Scientist: The target is the HTH-type transcriptional regulator EthR from Hyphomicrobiales: MNKPIGKTDASQKTPVNQPKTARGEATRNAILGAAERVIGAKGYSDASIGHITSEAGVAQGTFYIYFKTKEEVFSELVLEMGRLVRHTISEATQGIENRLEAEKAGLRAFLEFVKAHPDLYRIVQEALFVDPDAYREYYGAFADGYRTGLTEAEAAGQISIGDPDTRAWALMGIARALGEQLVVFNSETPISELVASAYDLIENGIKP

The starting design is a 77-residue minibinder: MIIEVKIKDGETKRYKVKIGGKEYPLSIFVYYNKVLVILRRDNEVLAAASKEVEGNRARLKFEREGEEVEIDLELID

A model of the two together, with the target as the first chain:
């Protein structure tokens, strides 16, 4: 799974329109939360700035203090989810030295997060078409985390020699597909069983 | 049991809590408008829960070893 958050964590946040005060931060977060709910419910195309400001309980002029366009708030949601998910995984894997155990813990935490936040999950999926640069940054950051962790684990003799790029994308693909199964296909399989089954496949394959 | 937490946005607080005579690392953090709680034991995640902050407060509950654990969180400046 991903490396601990210390390498790509939320402490390296660089948003375009950073508020200068605690009150400004709270207002910005209220707008982001409202945007998440509105875009999650309506989809990007059908959501309007007016819907977002009404949901947030702020005047439209207040929106423009923090974001210039609907596209900007959408991009920020994608980036904030990426930071939040990576921090979640980092906290779940903190202090775990065995790579495979860290991967299991990270996958468990990721799937629990996605199940709890289906709107954000769906928003990232829309990003492929709405803001491809944000989409690439979101998944690229996860792939980088996987690649770094796998490279270190191989050097430490914890996993077999292999192409860390292909392995990173394959592992990310498994996590993404299981998240989709939970959110889009409404799987009722307990997350602990999904993790156990996924890592049985990863560790042992399907060969008799 | 009730764990009362005062925390700033972007902050992580880490605890060791005793449930049913066993100690569990507990991480609580707030990021943008979401509270996340991760309960671990050894190298395993036992529970991961998340909730949106309502106003400046959030309340999360889970059960472990027949004991209910409630986190009553206040987001501060």

Where do they meet?

Colleague: Binder strands and loops lie across a mostly helical target surface. Target Leu84, Thr88 and Phe113 form a largely nonpolar patch, with charged Glu36, Arg37, Glu91 and Arg108 around it. Every structure and outcome here is predicted, and none is measured.

Scientist: In the first round, is changing binder aspartate 77 to methionine likely to harm binding?

Colleague: No, it is likely neutral. This terminal loop residue rests against target Ala22 either way, so its charge seems to matter little. The starting design remains the baseline.

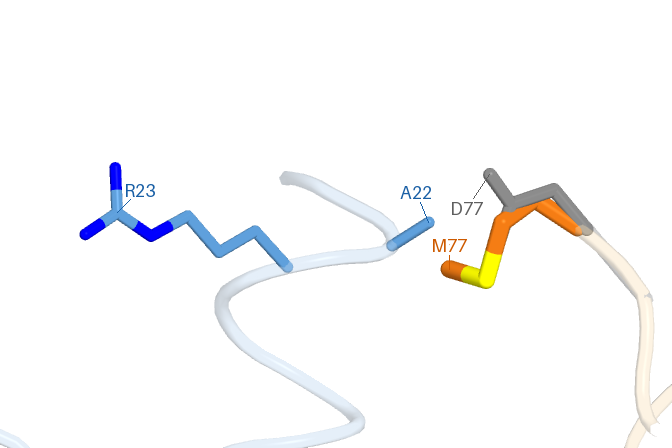
Aspartate 77 to methionine near target Ala22 and Arg23, with the old side chain gray, the new one orange and target residues blue. The close-ups each come from a single predicted structure, whose polar contacts are dashed; the description keeps to bonds found in a majority of the models.

Scientist: Hypothetically, would arginine 14 to lysine with lysine 34 to leucine make binding worse or better?

Colleague: Far worse, by prediction. On strand 2, binder Arg14 forms a salt bridge with target Glu91 and a hydrogen bond with Gln94. On strand 4, binder Lys34 pairs with target Glu36. Lysine has less reach than arginine and leucine has no charge, but the variant has no reliable placement, and I cannot divide the blame.

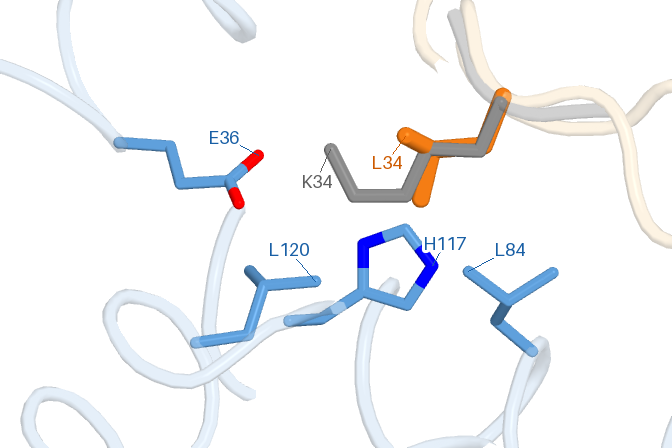
Lysine 34 to leucine, with target Glu36, Leu84, His117 and Leu120.

Scientist: I need a binder at least as good as the baseline. Does arginine 14 to valine with glutamate 52 to alanine clear that bar?

Colleague: No, it is predicted to fall short. Binder Glu52, on strand 5, pairs with target Arg37, as binder Arg14 does with target Glu91. Neither nonpolar replacement can form a salt bridge, which may explain the loss, though the new arrangement is uncertain.

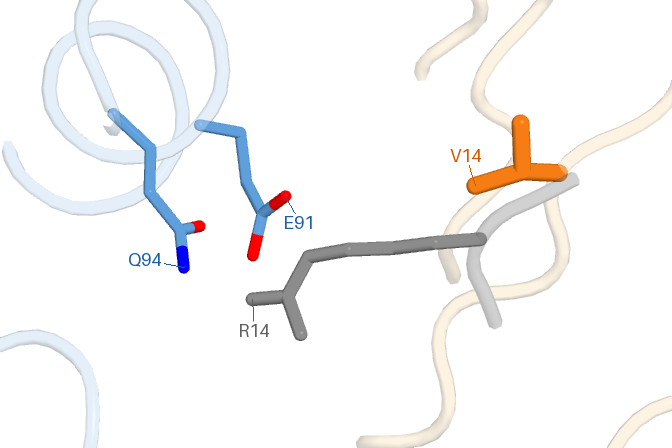
Arginine 14 to valine, with target Glu91 and Gln94.

Scientist: Quick question: does tyrosine 32 to arginine with lysine 34 to leucine improve binding?

Colleague: No, predicted binding is worse. Binder Tyr32, in a loop, lies against target Leu32 and Leu77 and hydrogen-bonds to Glu36. Both substitutions thus replace partners of that glutamate. Either could be responsible, and the new contacts cannot be assigned with confidence.

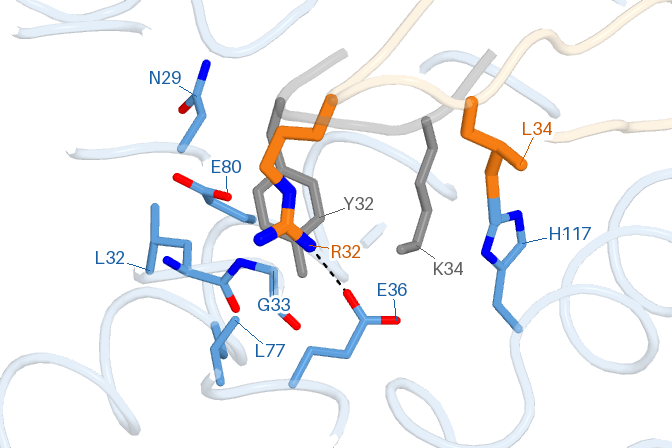
Tyrosine 32 to arginine and lysine 34 to leucine, with target residues including Leu32, Glu36, Leu77 and His117.

Scientist: Is tyrosine 32 to leucine with serine 50 to valine likely to be harmful?

Colleague: Yes, likely harmful. Binder Ser50, on strand 5, hydrogen-bonds to target His117, and binder Tyr32 to target Glu36. Both substitutions remove a hydroxyl, so lost polar contacts are a plausible cause, although no dependable complex confirms it.

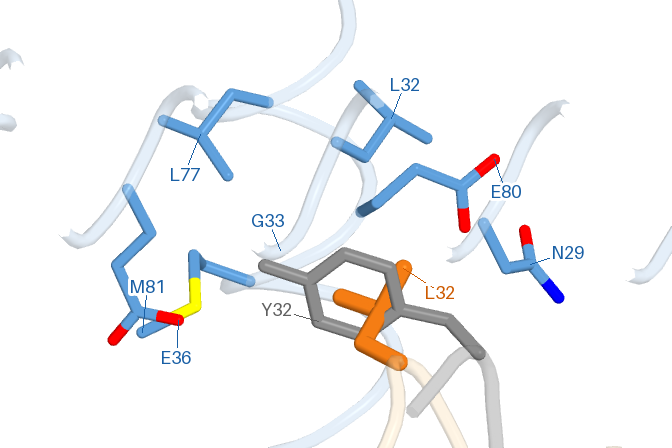
Tyrosine 32 to leucine, with target residues including Asn29, Leu32, Glu36 and Leu77.

Scientist: Would lysine 34 to methionine alone make binding worse or better?

Colleague: Far worse in the prediction, with no convincing bound arrangement. Besides pairing with target Glu36, the lysine lies against target Leu84, His117 and Leu120. Methionine is similarly long and flexible but uncharged, which suggests that the positive tip matters.

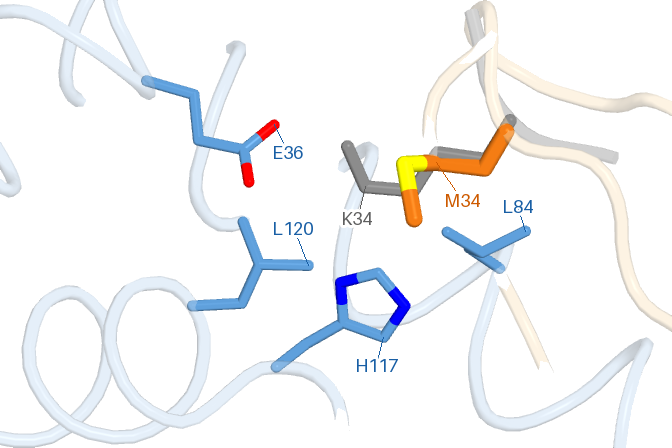
Lysine 34 to methionine, with target Glu36, Leu84, His117 and Leu120.

Scientist: Does lysine 34 to phenylalanine at least match the baseline?

Colleague: No, it is predicted to fall far short, and its placement is again uncertain. A ring might suit the target's nearby leucines, but it cannot replace the salt bridge to Glu36. Every variant that removes this lysine fares worse.

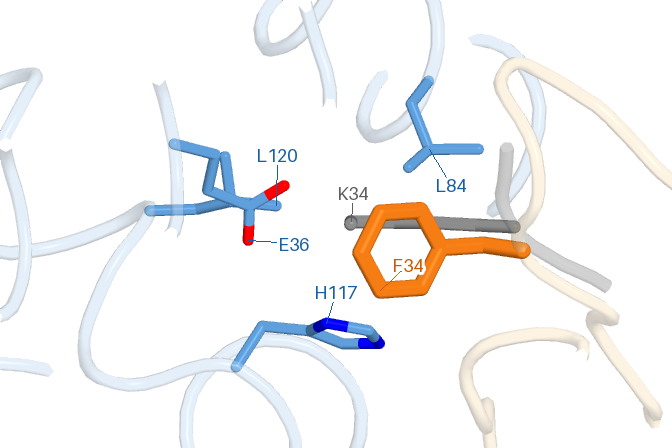
Lysine 34 to phenylalanine, with target Glu36, Leu84, His117 and Leu120.

Scientist: Does arginine 40 to glutamate make it bind better?

Colleague: No, it is expected to bind far worse. Binder Arg40, on strand 4, touches target Ala92 and Gln94 and hydrogen-bonds to the Gln94 backbone. Glutamate cannot donate that bond and might be repelled by target Glu91, though there is no trustworthy pose to check.

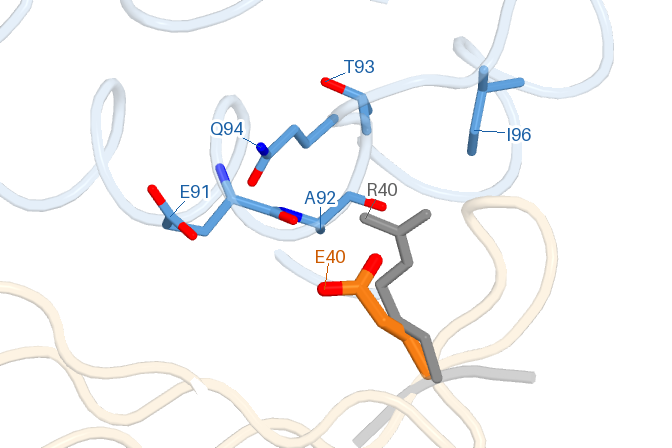
Arginine 40 to glutamate, laid onto the earlier design's pose, with target Glu91, Ala92, Thr93, Gln94 and Ile96.

Scientist: Is leucine 36 to valine likely to hurt?

Colleague: No, it is likely a large benefit, and it becomes the baseline. On strand 4, binder Leu36 contacts target Leu84, Thr88 and Phe113, whereas valine touches only Phe113. Lost contacts do not themselves explain a gain. Perhaps leucine crowds the patch, while the smaller, beta-branched valine suits the strand and lets it settle.

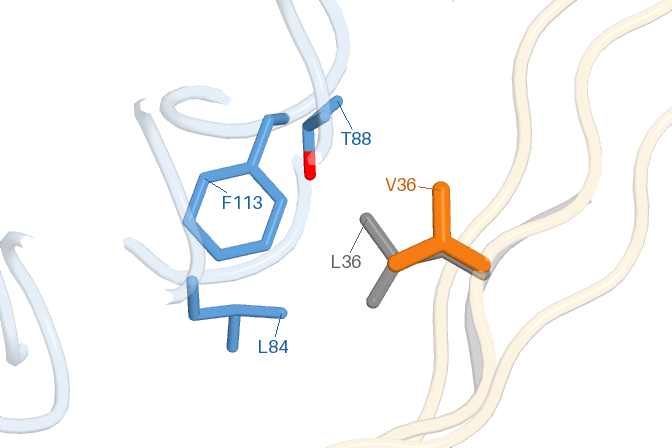
Leucine 36 to valine, with target Leu84, Thr88 and Phe113.

Scientist: On that baseline, would leucine 46 to aspartate be worse or better?

Colleague: Worse, as modelled. The backbone of this strand 5 residue hydrogen-bonds to target Arg108, but with aspartate only a glancing contact remains. Binder Tyr31 and Asn43 also lose hydrogen bonds to target Glu80 and Glu101, respectively. Aspartate is a poor strand former and may disturb the backbone.

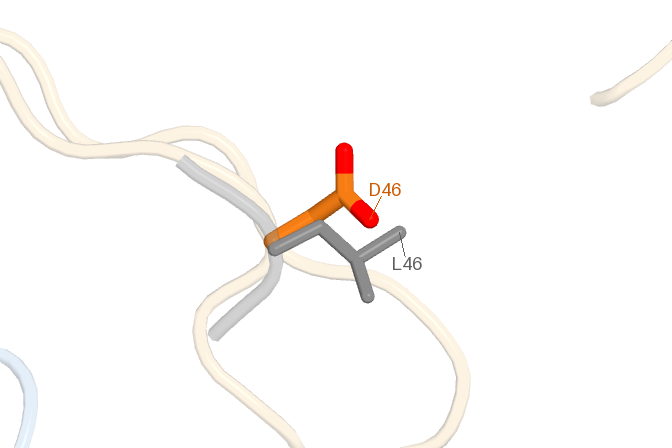
Leucine 46 to aspartate, with no target residue close enough to be drawn.

Scientist: Does asparagine 43 to glycine clear the bar set by the baseline?

Colleague: No, its predicted binding falls far short. In the baseline, binder Asn43 reaches from a loop to touch target Ile96 and hydrogen-bond to Glu101. Glycine only grazes target Ile96 and Ala105. Removing the side chain probably costs an anchor and loosens the loop.

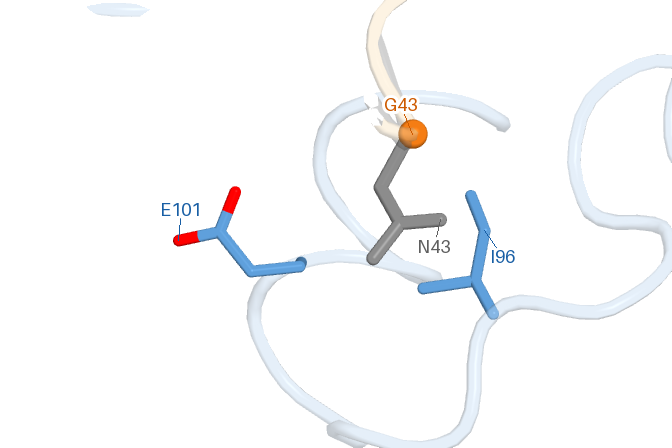
Asparagine 43 to glycine, with target Ile96 and Glu101.

Scientist: Does alanine 48 to phenylalanine improve binding?

Colleague: Yes, predicted binding goes up, and the substitution joins the baseline. On strand 5, binder Ala48 touches only target Glu112, while the ring also reaches Thr88 and Phe113. Covering that patch apparently outweighs losing the hydrogen bonds from binder Tyr32 to target Glu36 and from the binder Leu46 backbone to target Arg108.

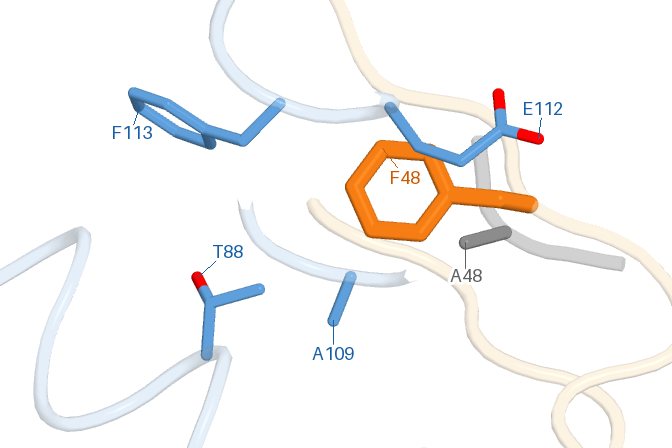
Alanine 48 to phenylalanine, with target Thr88, Ala109, Glu112 and Phe113.

Scientist: Is phenylalanine 48 to asparagine likely to be harmful?

Colleague: Yes, likely very harmful. Asparagine loses target Phe113 and scarcely reaches Thr88, Ala109 and Glu112, while binder Val45 loses its hold on target Arg108. A smaller polar group seems ill suited to the surface the ring covers, so phenylalanine stays.

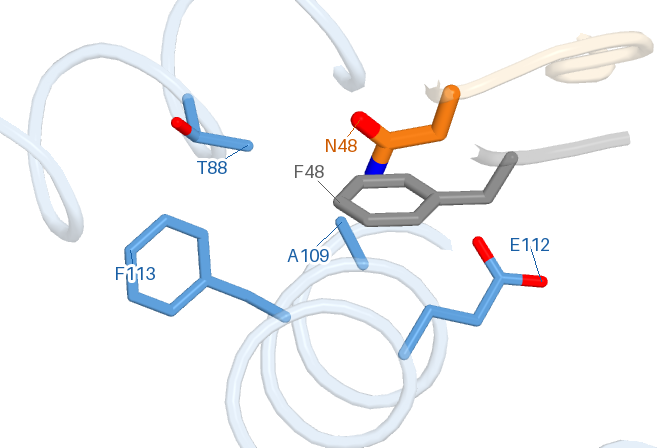
Phenylalanine 48 to asparagine, with target Thr88, Ala109, Glu112 and Phe113.

Scientist: Hypothetically, would tyrosine 31 to leucine with asparagine 33 to glycine be worse or better?

Colleague: Better, by prediction, and both enter the baseline. On strand 3, binder Leu31 keeps tyrosine's contacts with target Arg83 and Leu84 but gives up its hydrogen bond to Glu80. In the loop, glycine retains little of asparagine's contact with target Asn29. Target Leu84 now meets binder Tyr32 instead of binder Phe29. Glycine may ease the turn, or leucine may fit better, but this round cannot separate them.

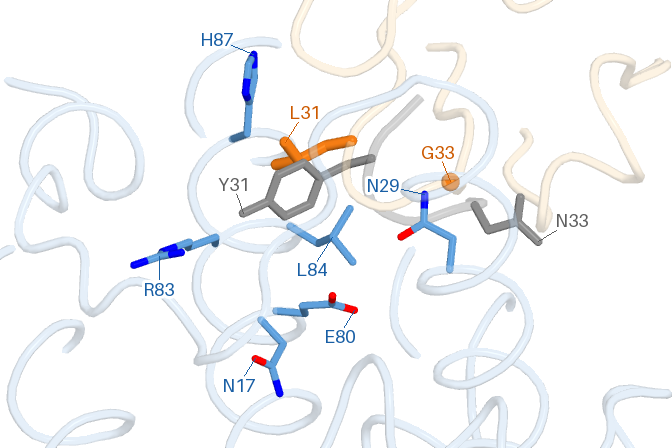
Tyrosine 31 to leucine and asparagine 33 to glycine, with target residues including Asn29, Glu80, Arg83 and Leu84.

Scientist: Is the glutamate 52 to lysine variant at least as good as that baseline?

Colleague: Yes, it roughly matches it in predicted binding, and the baseline keeps glutamate. Lysine trades the salt bridge with target Arg37 for one with target Glu36, while sitting near the arginine's like charge. These adjacent, opposite charges seem to offer either residue a partner.

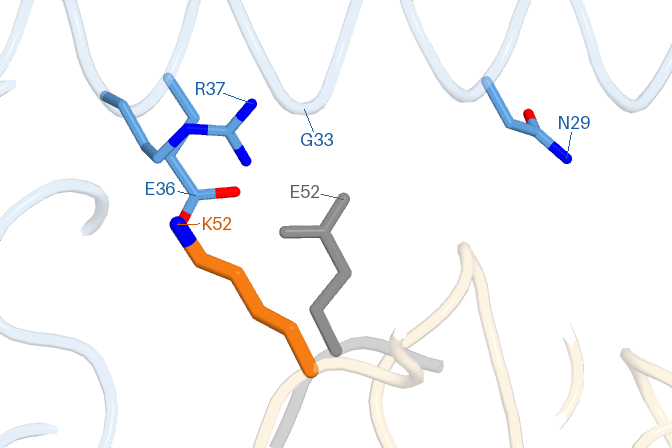
Glutamate 52 to lysine, with target Asn29, Gly33, Glu36 and Arg37.

Scientist: Does leucine 31 to isoleucine with serine 50 to arginine make it bind better?

Colleague: No, computed binding is far worse. Isoleucine keeps target Arg83 and Leu84 and adds His87. Arginine still touches target His117 but lacks serine's hydrogen bond, and binder Arg14 loses target Gln94. Added bulk or altered branching may shift the sheet, but neither substitution is isolated.

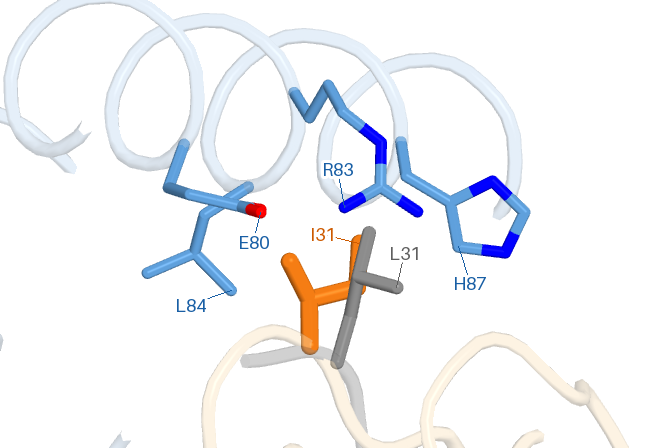
Leucine 31 to isoleucine, with target Glu80, Arg83, Leu84 and His87.

Scientist: Which design comes out best overall?

Colleague: The one combining leucine 36 to valine, alanine 48 to phenylalanine, tyrosine 31 to leucine and asparagine 33 to glycine. It is predicted to bind far better than the start, with a confidently modelled interface: MIIEVKIKDGETKRYKVKIGGKEYPLSIFVLYGKVVVILRRDNEVLAFASKEVEGNRARLKFEREGEEVEIDLELID

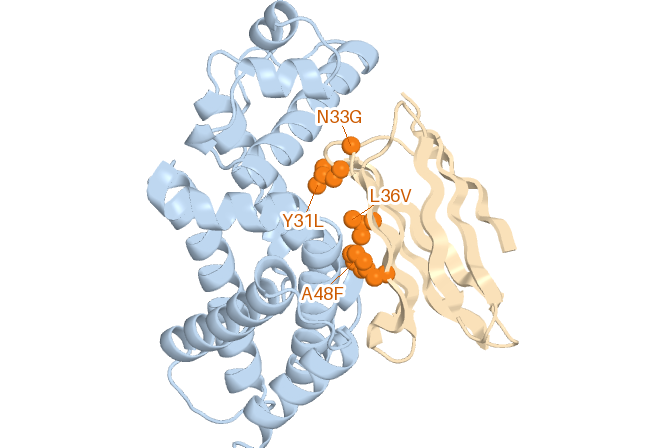
The final complex, with the target pale blue, the binder pale orange and side chains that differ from the start as orange spheres.

Scientist: So what does this target want from a binder?

Colleague: The predictions favor nonpolar side chains of well-matched size at the center: compact Val36 against target Phe113, and aromatic Phe48 across target Thr88 and Phe113. Binder Phe29 and Ile38 also cover Thr88, though neither is varied. Binder Leu31 and Gly33 are favored as a pair.

Around that center, they favor polar anchors, most clearly binder Lys34 for target Glu36, binder Arg40 for the target backbone at Ala92 and Gln94, and binder Asn43 for target Glu101. Binder Arg14, Tyr32 and Ser50 look worth keeping, though that rests on paired substitutions. Position 52 tolerates either charge, and position 77 accepts methionine.

In the binder, the predictions argue against a nonpolar residue at 34, glutamate at 40, glycine at 43, aspartate at 46 and asparagine at 48. They also disfavor the larger leucine at 36, even though it touches more of the target than valine does.